Side-chain swaps in a minibinder against an HPt domain

Met13 of the target lay at the heart of the binding site, a flexible, oily side chain approached by two binder helices at once. It belonged to an HPt domain-containing protein from unclassified Bacteroidota. Together with the target's Tyr9, Leu20, Met24, Ile27 and Val64, it formed a mostly helical, nonpolar surface bordered by polar residues such as Asn12, Asp17, Glu23, Glu30 and Ser60. All structures and binding outcomes described here were computed rather than measured.

The target sequence: MGIKIDLTYLKNMSAGDNGLIKEMIDIFIEQVPEFISEMKSAIKNDDSKALAAVAHKAKSSVAVIGITELAEFLKKLEIIALNNERKNEYPEFLNYFETVSNEAIKELNKISLEL

The starting minibinder, 94 residues long: DEEVIEVLIAAKEMYGSEDEDVKEDSYRQIRRLLRKVGAKSPEAEREVEELEEEAKELLERLKAAQAAGEGPSAVGGFFRATILRLARFFFKNS

The two are predicted to dock like this:
């Protein structure tokens, strides 16, 4: 099952410049491994503030690309982490983010090839 | 609040509007957002100066193209470069 990506924002912002859309996709794909690494580090160090900060940055990137499912998840994760809550679930949240992000990258690569 | 979305909206408005006052307001919004995010990190502050200069150059090129009776697409390559630099900055620092 493919992840739903809403390209409306990127298409509007790019004014029809597919090269710009492709480069925005490339930036996002570069960032995902970094987000995952930062989340792993924050969880390992029991640093909820760091986790909230990464969730915030990831939410911004995801929103620009149009991955609504991840944006909603990251908004909730940021709030949970800021409140220092539900720490026993952080590894599950990371696993969800990693799994859905990898699915999104597969879809974004398909989209980029068709541009 | 998504500063990256706000800055990209402002940049698109500056690029597409025929109203010079709207272009000027859009530039000031970009500058405000750059300074807001740049204040969060010392290494970001140096990059803010460079991005403010690039955004101002974009504004001036758009005004010059409009005064020459040309559409904004005459500046499209510079607009694309500026948008990408702004996006990378805000993704990294917001």

The starting binder met the target mainly through two helices. From helix 1, Val4, Ile5, Leu8 and Lys12 covered the target's Tyr9, Asn12, Met13, Ser60 and Val64. From helix 4, Ile83, Leu84, Ala87 and Phe91 lay along a strip running from target Met13 and Leu20 to Val64, while Arg80 and Arg88 paired with acidic residues at its edge. Each design carried one swap made on the incumbent, meaning the best design up to that point, and was judged against it.

1. In the G16V variant, predicted recognition of the target was far better. Binder Gly16, in helix 1, had made no steady contact with the target, and the valine only grazed target Ala15. Nearby, however, binder Tyr15 settled against Ala15 and binder Lys12 gained a hydrogen bond to target Asn12. Glycine leaves a helix flexible, so replacing it may have steadied this stretch and helped the neighbors engage. This design became the incumbent.

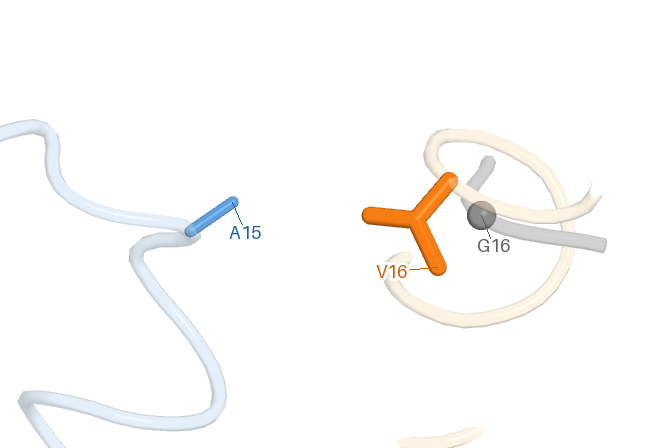
The G16V swap beside target Ala15, with the old side chain in gray, the new one in orange and the target's residues in blue. The close-ups each come from a single predicted structure, whose polar contacts are dashed; the description keeps to bonds found in a majority of the models.

2. F91L, compared with the incumbent, was predicted to preserve affinity for the target. The Phe91 ring in binder helix 4 had spanned target Met24, Ile27, Gln31, Ser61 and Val64, whereas leucine reached only Ser60 and Ser61. The contacts did not explain why giving up so much nonpolar packing cost so little. With no gain from the swap, Phe91 stayed.

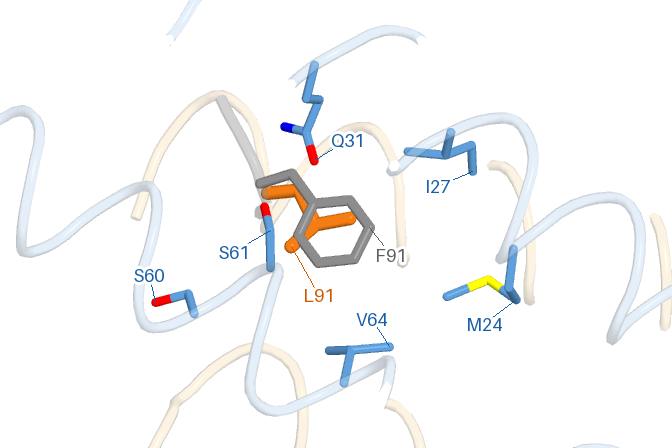
The F91L swap among target Met24, Ile27, Gln31, Ser60, Ser61 and Val64.

3. With R88K installed, the design was expected to be an equivalent binder. Arg88, in helix 4, had rested on target Ile27 and formed a salt bridge with target Glu30. Lysine kept the Ile27 contact but lost the bridge. That ion pair probably contributed little, as is common where water competes for both charges. The incumbent kept Arg88.

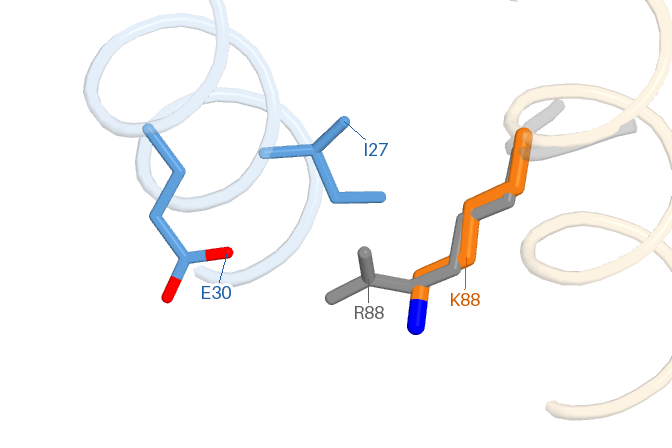
The R88K swap with target Ile27 and Glu30.

4. Once E2D was introduced, the modelled binder held the target much as before. Glu2, in the loop ahead of helix 1, had hydrogen-bonded to target Ser60, and the shorter aspartate simply lay against that serine. Elsewhere, binder Leu8 picked up target Tyr9, and binder Lys12 bonded to the backbone of target Asn12. These rearrangements brought no net advantage, and Glu2 remained.

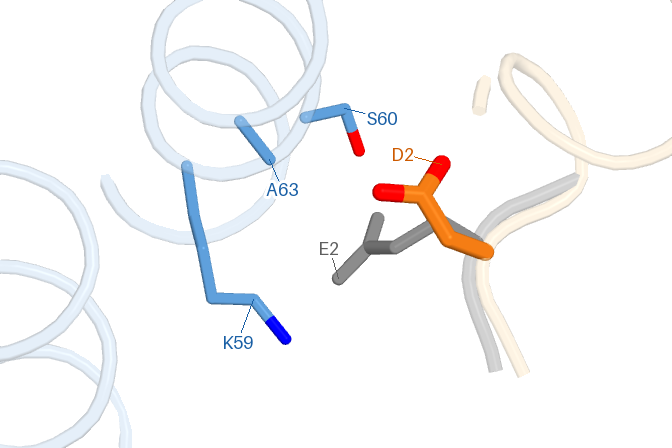
The E2D swap near target Lys59, Ser60 and Ala63.

5. In the K12E variant, computed recognition of the target was far poorer. Lys12 in helix 1 had done two jobs, laying its carbon chain along target Asn12 and Met13 and hydrogen-bonding to Asn12. Glutamate retained only the Met13 contact. Losing Asn12 was a likely cause, and a new negative charge may also have suited this acid-fringed site poorly. The swap was dropped.

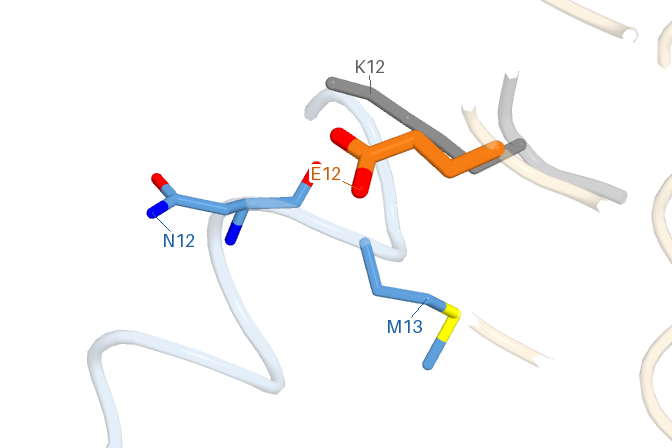
The K12E swap with target Asn12 and Met13.

6. K12L was predicted to reduce affinity sharply relative to the incumbent. Lysine had engaged target Asn12 and Met13, but the leucine design could not be placed on the target with any certainty, so it offered no contacts to interpret. Because a neutral replacement also fared badly, charge repulsion alone could not account for both results at this position. The shared loss was lysine's long reach and positively charged, hydrogen-bond-donating tip. Lys12 was retained.

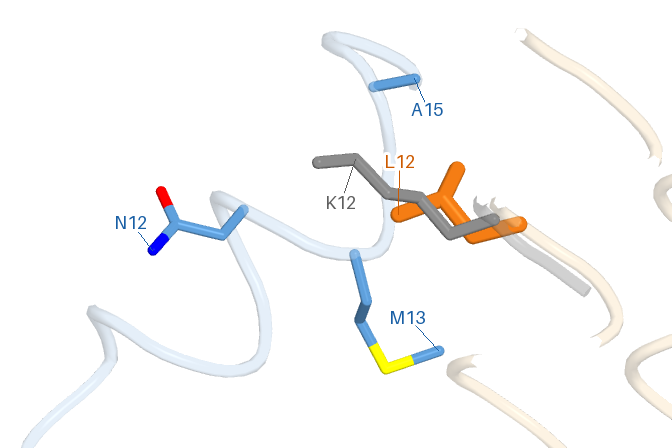
The K12L swap shown with target Asn12, Met13 and Ala15.

7. With I5F installed, the design was predicted to be a superior binder. Ile5 in helix 1 had touched target Tyr9, Met13 and Ala63. Phenylalanine kept Tyr9 and Ala63, reached Val64, and added a hydrogen bond to Tyr9 involving the backbone. It left Met13, which binder Ile9 took up, while binder Lys12 lost its packing against target Asn12. The broad ring plausibly fitted the space between Tyr9 and Val64 better than a branched chain had. The new incumbent carried G16V and I5F.

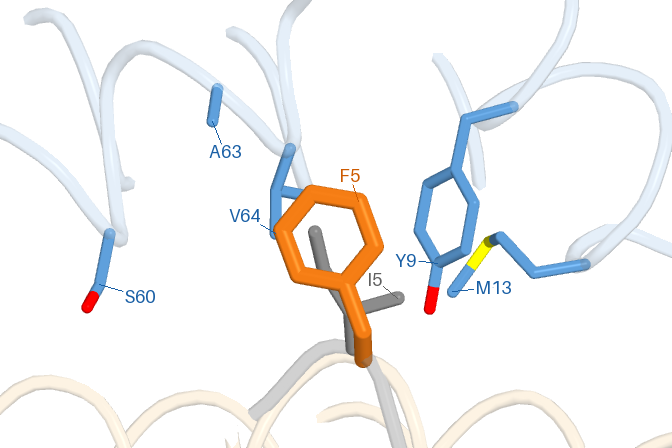
The I5F swap among target Tyr9, Met13, Ser60, Ala63 and Val64.

8. Once V4F was introduced, the binder was expected to hold the target more loosely. Val4 in helix 1 had touched only target Val64, and phenylalanine added Ser60 and Ser61. Binder Phe91 also gained target Phe28 and Ile65, and Lys12 regained its packing on Asn12. Against this, binder Ile9 came away from target Tyr9 and Met13, and binder Phe79 from target Leu20. The larger ring may have tilted the binder, trading central nonpolar contacts for others at one end. Val4 stayed.

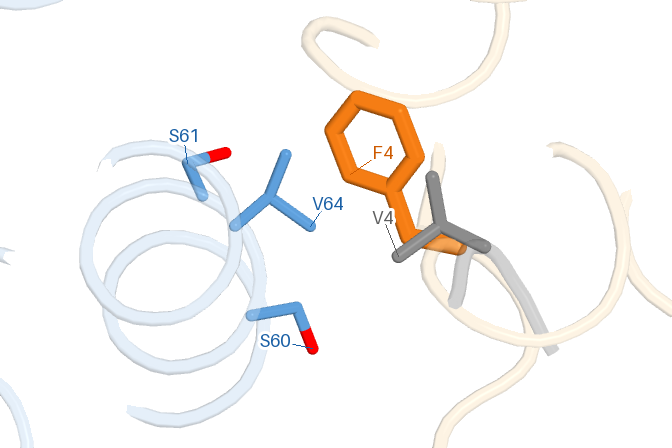
The V4F swap beside target Ser60, Ser61 and Val64.

9. In the L84V variant, predicted recognition of the target was intact. Leu84 in helix 4 had lain across target Leu20, Glu23 and Met24, while the shorter valine reached only Glu23. Binder Arg80 gained packing against Glu23, and binder Phe91 against target Ser60. Leucine's full reach seemed dispensable, perhaps because other helix 4 residues covered the same strip. The incumbent was unchanged.

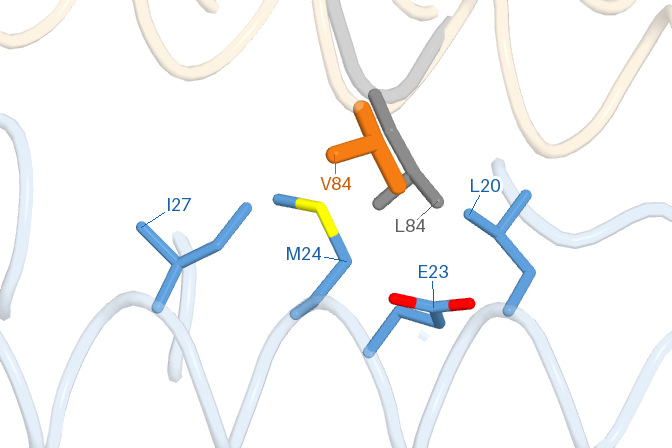
The L84V swap with target Leu20, Glu23, Met24 and Ile27.

10. I9Y, set against the incumbent, was predicted to leave affinity about the same. Binder Ile9 in helix 1 had rested on target Tyr9 and Met13. The new tyrosine merely brushed the target's Tyr9, while binder Lys12 recovered its packing on target Asn12. Either that recovery offset the loss or the contacts of position 9 were of modest value on their own. Ile9 was kept.

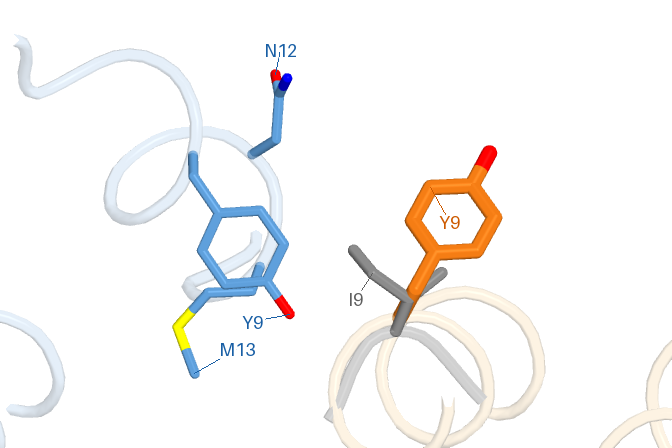
The binder's I9Y swap near target Tyr9, Asn12 and Met13.

11. With E2D installed again, now alongside Phe5, the design was computed to be an equivalent binder. This time aspartate preserved the hydrogen bond that glutamate had made to target Ser60. The swap had thus been neutral both with and without that bond, suggesting that little depended on it. Glu2 again remained.

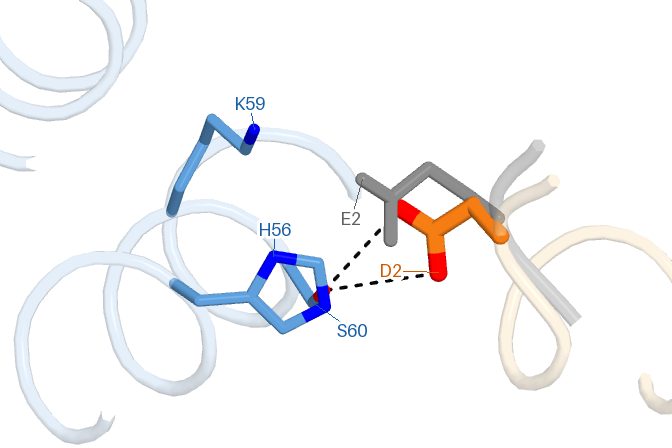
The E2D swap with target His56, Lys59 and Ser60.

12. Once L8W was introduced, the modelled binder held the target far more loosely. Leu8 in helix 1 had nestled against target Tyr9 and Met13. Tryptophan kept Met13 and stretched to Met24 but left Tyr9. Target Tyr9 also lost its hydrogen bond with binder Phe5 and its packing with binder Ile9, and the Lys12 hydrogen bond moved from the side chain of target Asn12 to its backbone. The bulky indole appeared to have dislodged its neighbors along the helix, and it was not carried forward.

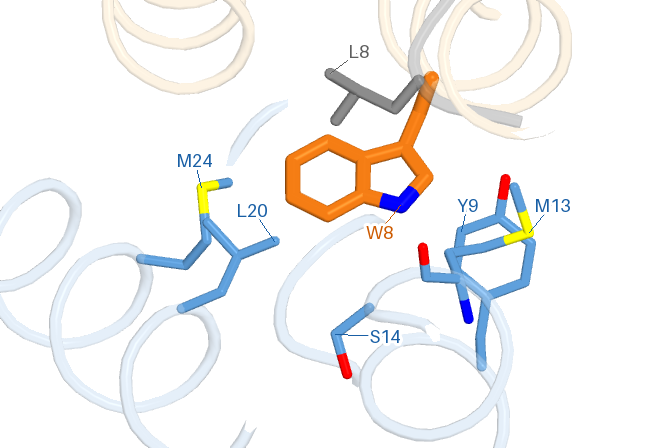
The L8W swap among target Tyr9, Met13, Ser14, Leu20 and Met24.

13. In the L8F variant, recognition of the target was predicted to be far poorer. Phenylalanine kept leucine's contacts with target Tyr9 and Met13 and added Met24 and Val64. Yet binder Phe5 again lost its hydrogen bond to Tyr9, and binder Ile9 lost both Tyr9 and Met13. New packing and a backbone hydrogen bond between Lys12 and target Asn12 did not make up the difference. A side chain can touch more of the target while worsening the overall fit, and that seemed to happen here. Leu8 stayed.

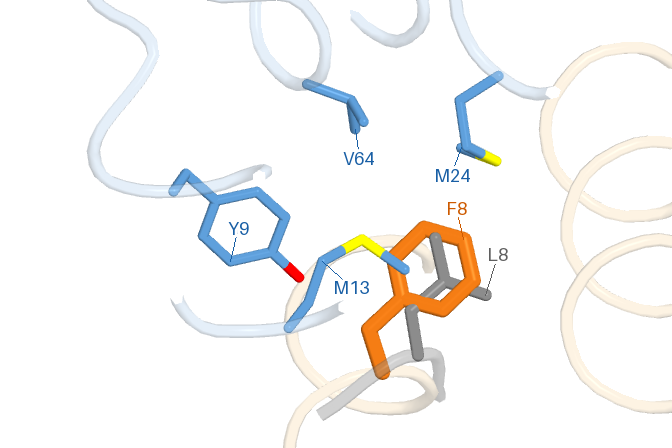
The L8F swap with target Tyr9, Met13, Met24 and Val64.

14. I83V, compared with the incumbent, was predicted to enhance affinity for the target. Ile83 in helix 4 had touched target Met13 and Leu20, and valine, one carbon smaller, touched only Leu20. The contacts alone did not explain the gain. One possibility was that trimming the side chain eased crowding around Met13, which helix 1 already covered. I83V joined G16V and I5F in the incumbent.

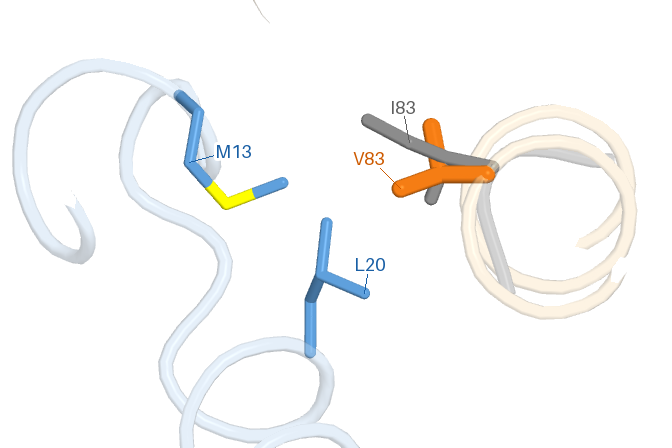
The I83V swap beside target Met13 and Leu20.

15. With F91R installed, the design was expected to be a far inferior binder. Phe91 had sat among target Met24, Ile27, Gln31, Ser60, Ser61 and Val64. The arginine design docked differently, with Arg91 forming salt bridges to target Asp17 and Glu23 and lying against Leu20 and Glu23. Since leucine had been tolerated here, the likely problem was the cost of burying a charge in a largely nonpolar patch, more than the loss of the ring. Phe91 was retained.

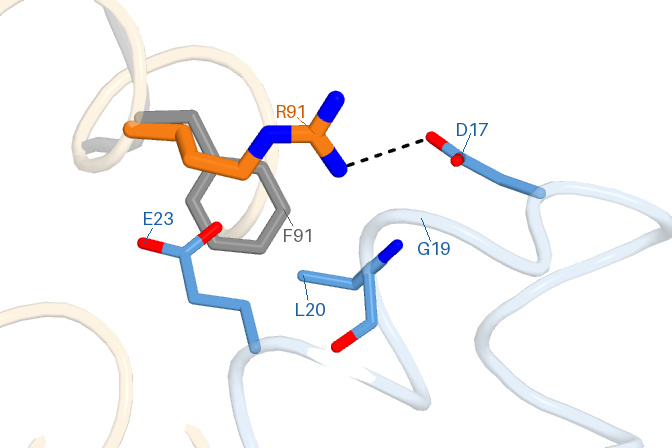
The F91R swap with target Asp17, Gly19, Leu20 and Glu23, the old binder laid onto the new pose.

16. Once L84V was introduced again, now next to Val83, the binder was predicted to hold the target as before. Valine once more gave up target Leu20 and Met24 and kept Glu23, this time with no gains elsewhere. That strengthened the inference that position 84 could tolerate a smaller nonpolar side chain. The incumbent kept Leu84.

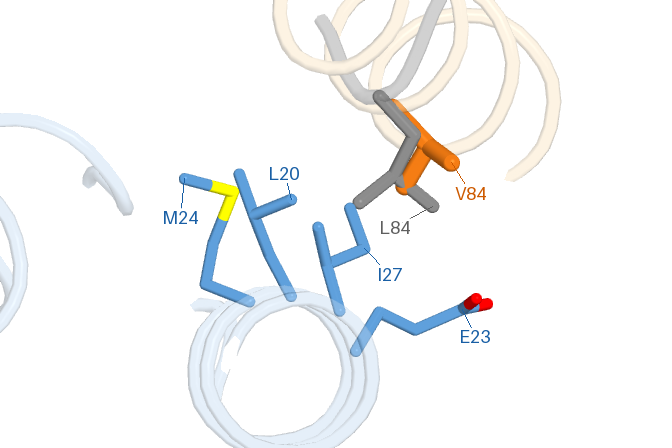
The L84V swap beside target Leu20, Glu23, Met24 and Ile27.

17. In the L8Y variant, computed recognition of the target was far poorer. Where leucine had touched target Tyr9 and Met13, tyrosine touched Met13, Met24 and Val64. Binder Ile9 lost target Tyr9, and binder Leu84 and Phe91 both lost Met24, as though the ring had intruded on the territory of helix 4. The hydroxyl may have added a penalty, but excess bulk was the explanation that fitted all three aromatic swaps. Leu8 remained.

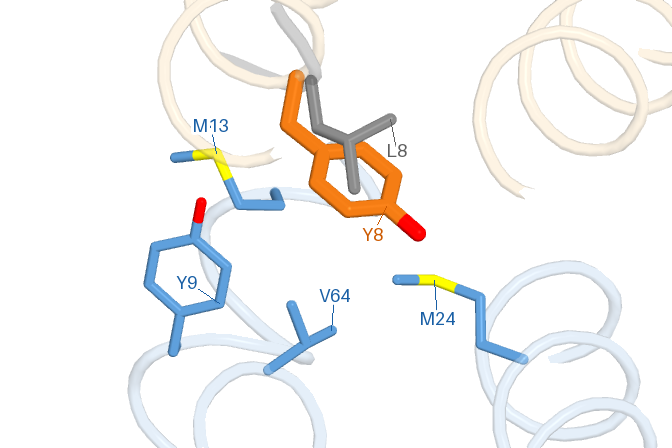
The L8Y swap among target Tyr9, Met13, Met24 and Val64.

The best design overall combined G16V, I5F and I83V. It was predicted to bind far better than the starting design, and its interface was modelled with confidence.

Its sequence: DEEVFEVLIAAKEMYVSEDEDVKEDSYRQIRRLLRKVGAKSPEAEREVEELEEEAKELLERLKAAQAAGEGPSAVGGFFRATVLRLARFFFKNS

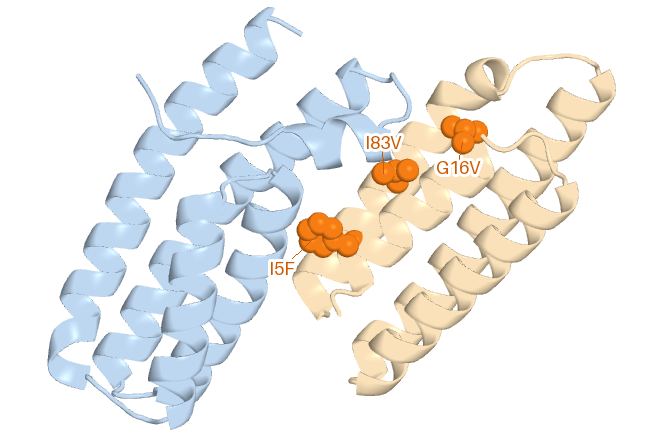
The whole final complex, with the target in pale blue, the binder in pale orange and the side chains that differ from the start as orange spheres.

For this target, the predictions favored closely sized nonpolar side chains around Met13, supported by a polar contact at Asn12. On binder helix 1, the most demanding positions were 8, which called for leucine against target Tyr9 and Met13, and 12, which called for lysine reaching Asn12. Phenylalanine was preferred over isoleucine at position 5, between target Tyr9 and Val64, with a compact valine beside it at position 4. Valine was strongly preferred over glycine at position 16, despite making little direct contact.

On binder helix 4, the predictions favored a small valine at position 83 against target Leu20 and a nonpolar residue at position 91, where phenylalanine covered Met24, Ile27 and Val64 and leucine did about as well. Positions 2, 9, 84 and 88 tolerated the alternatives tried. The choices to avoid were aromatic rings at positions 4 and 8, glutamate or leucine at 12, glycine at 16 and arginine at 91. Above all, the predictions disfavored extra bulk that won contacts for one side chain while its neighbors lost theirs.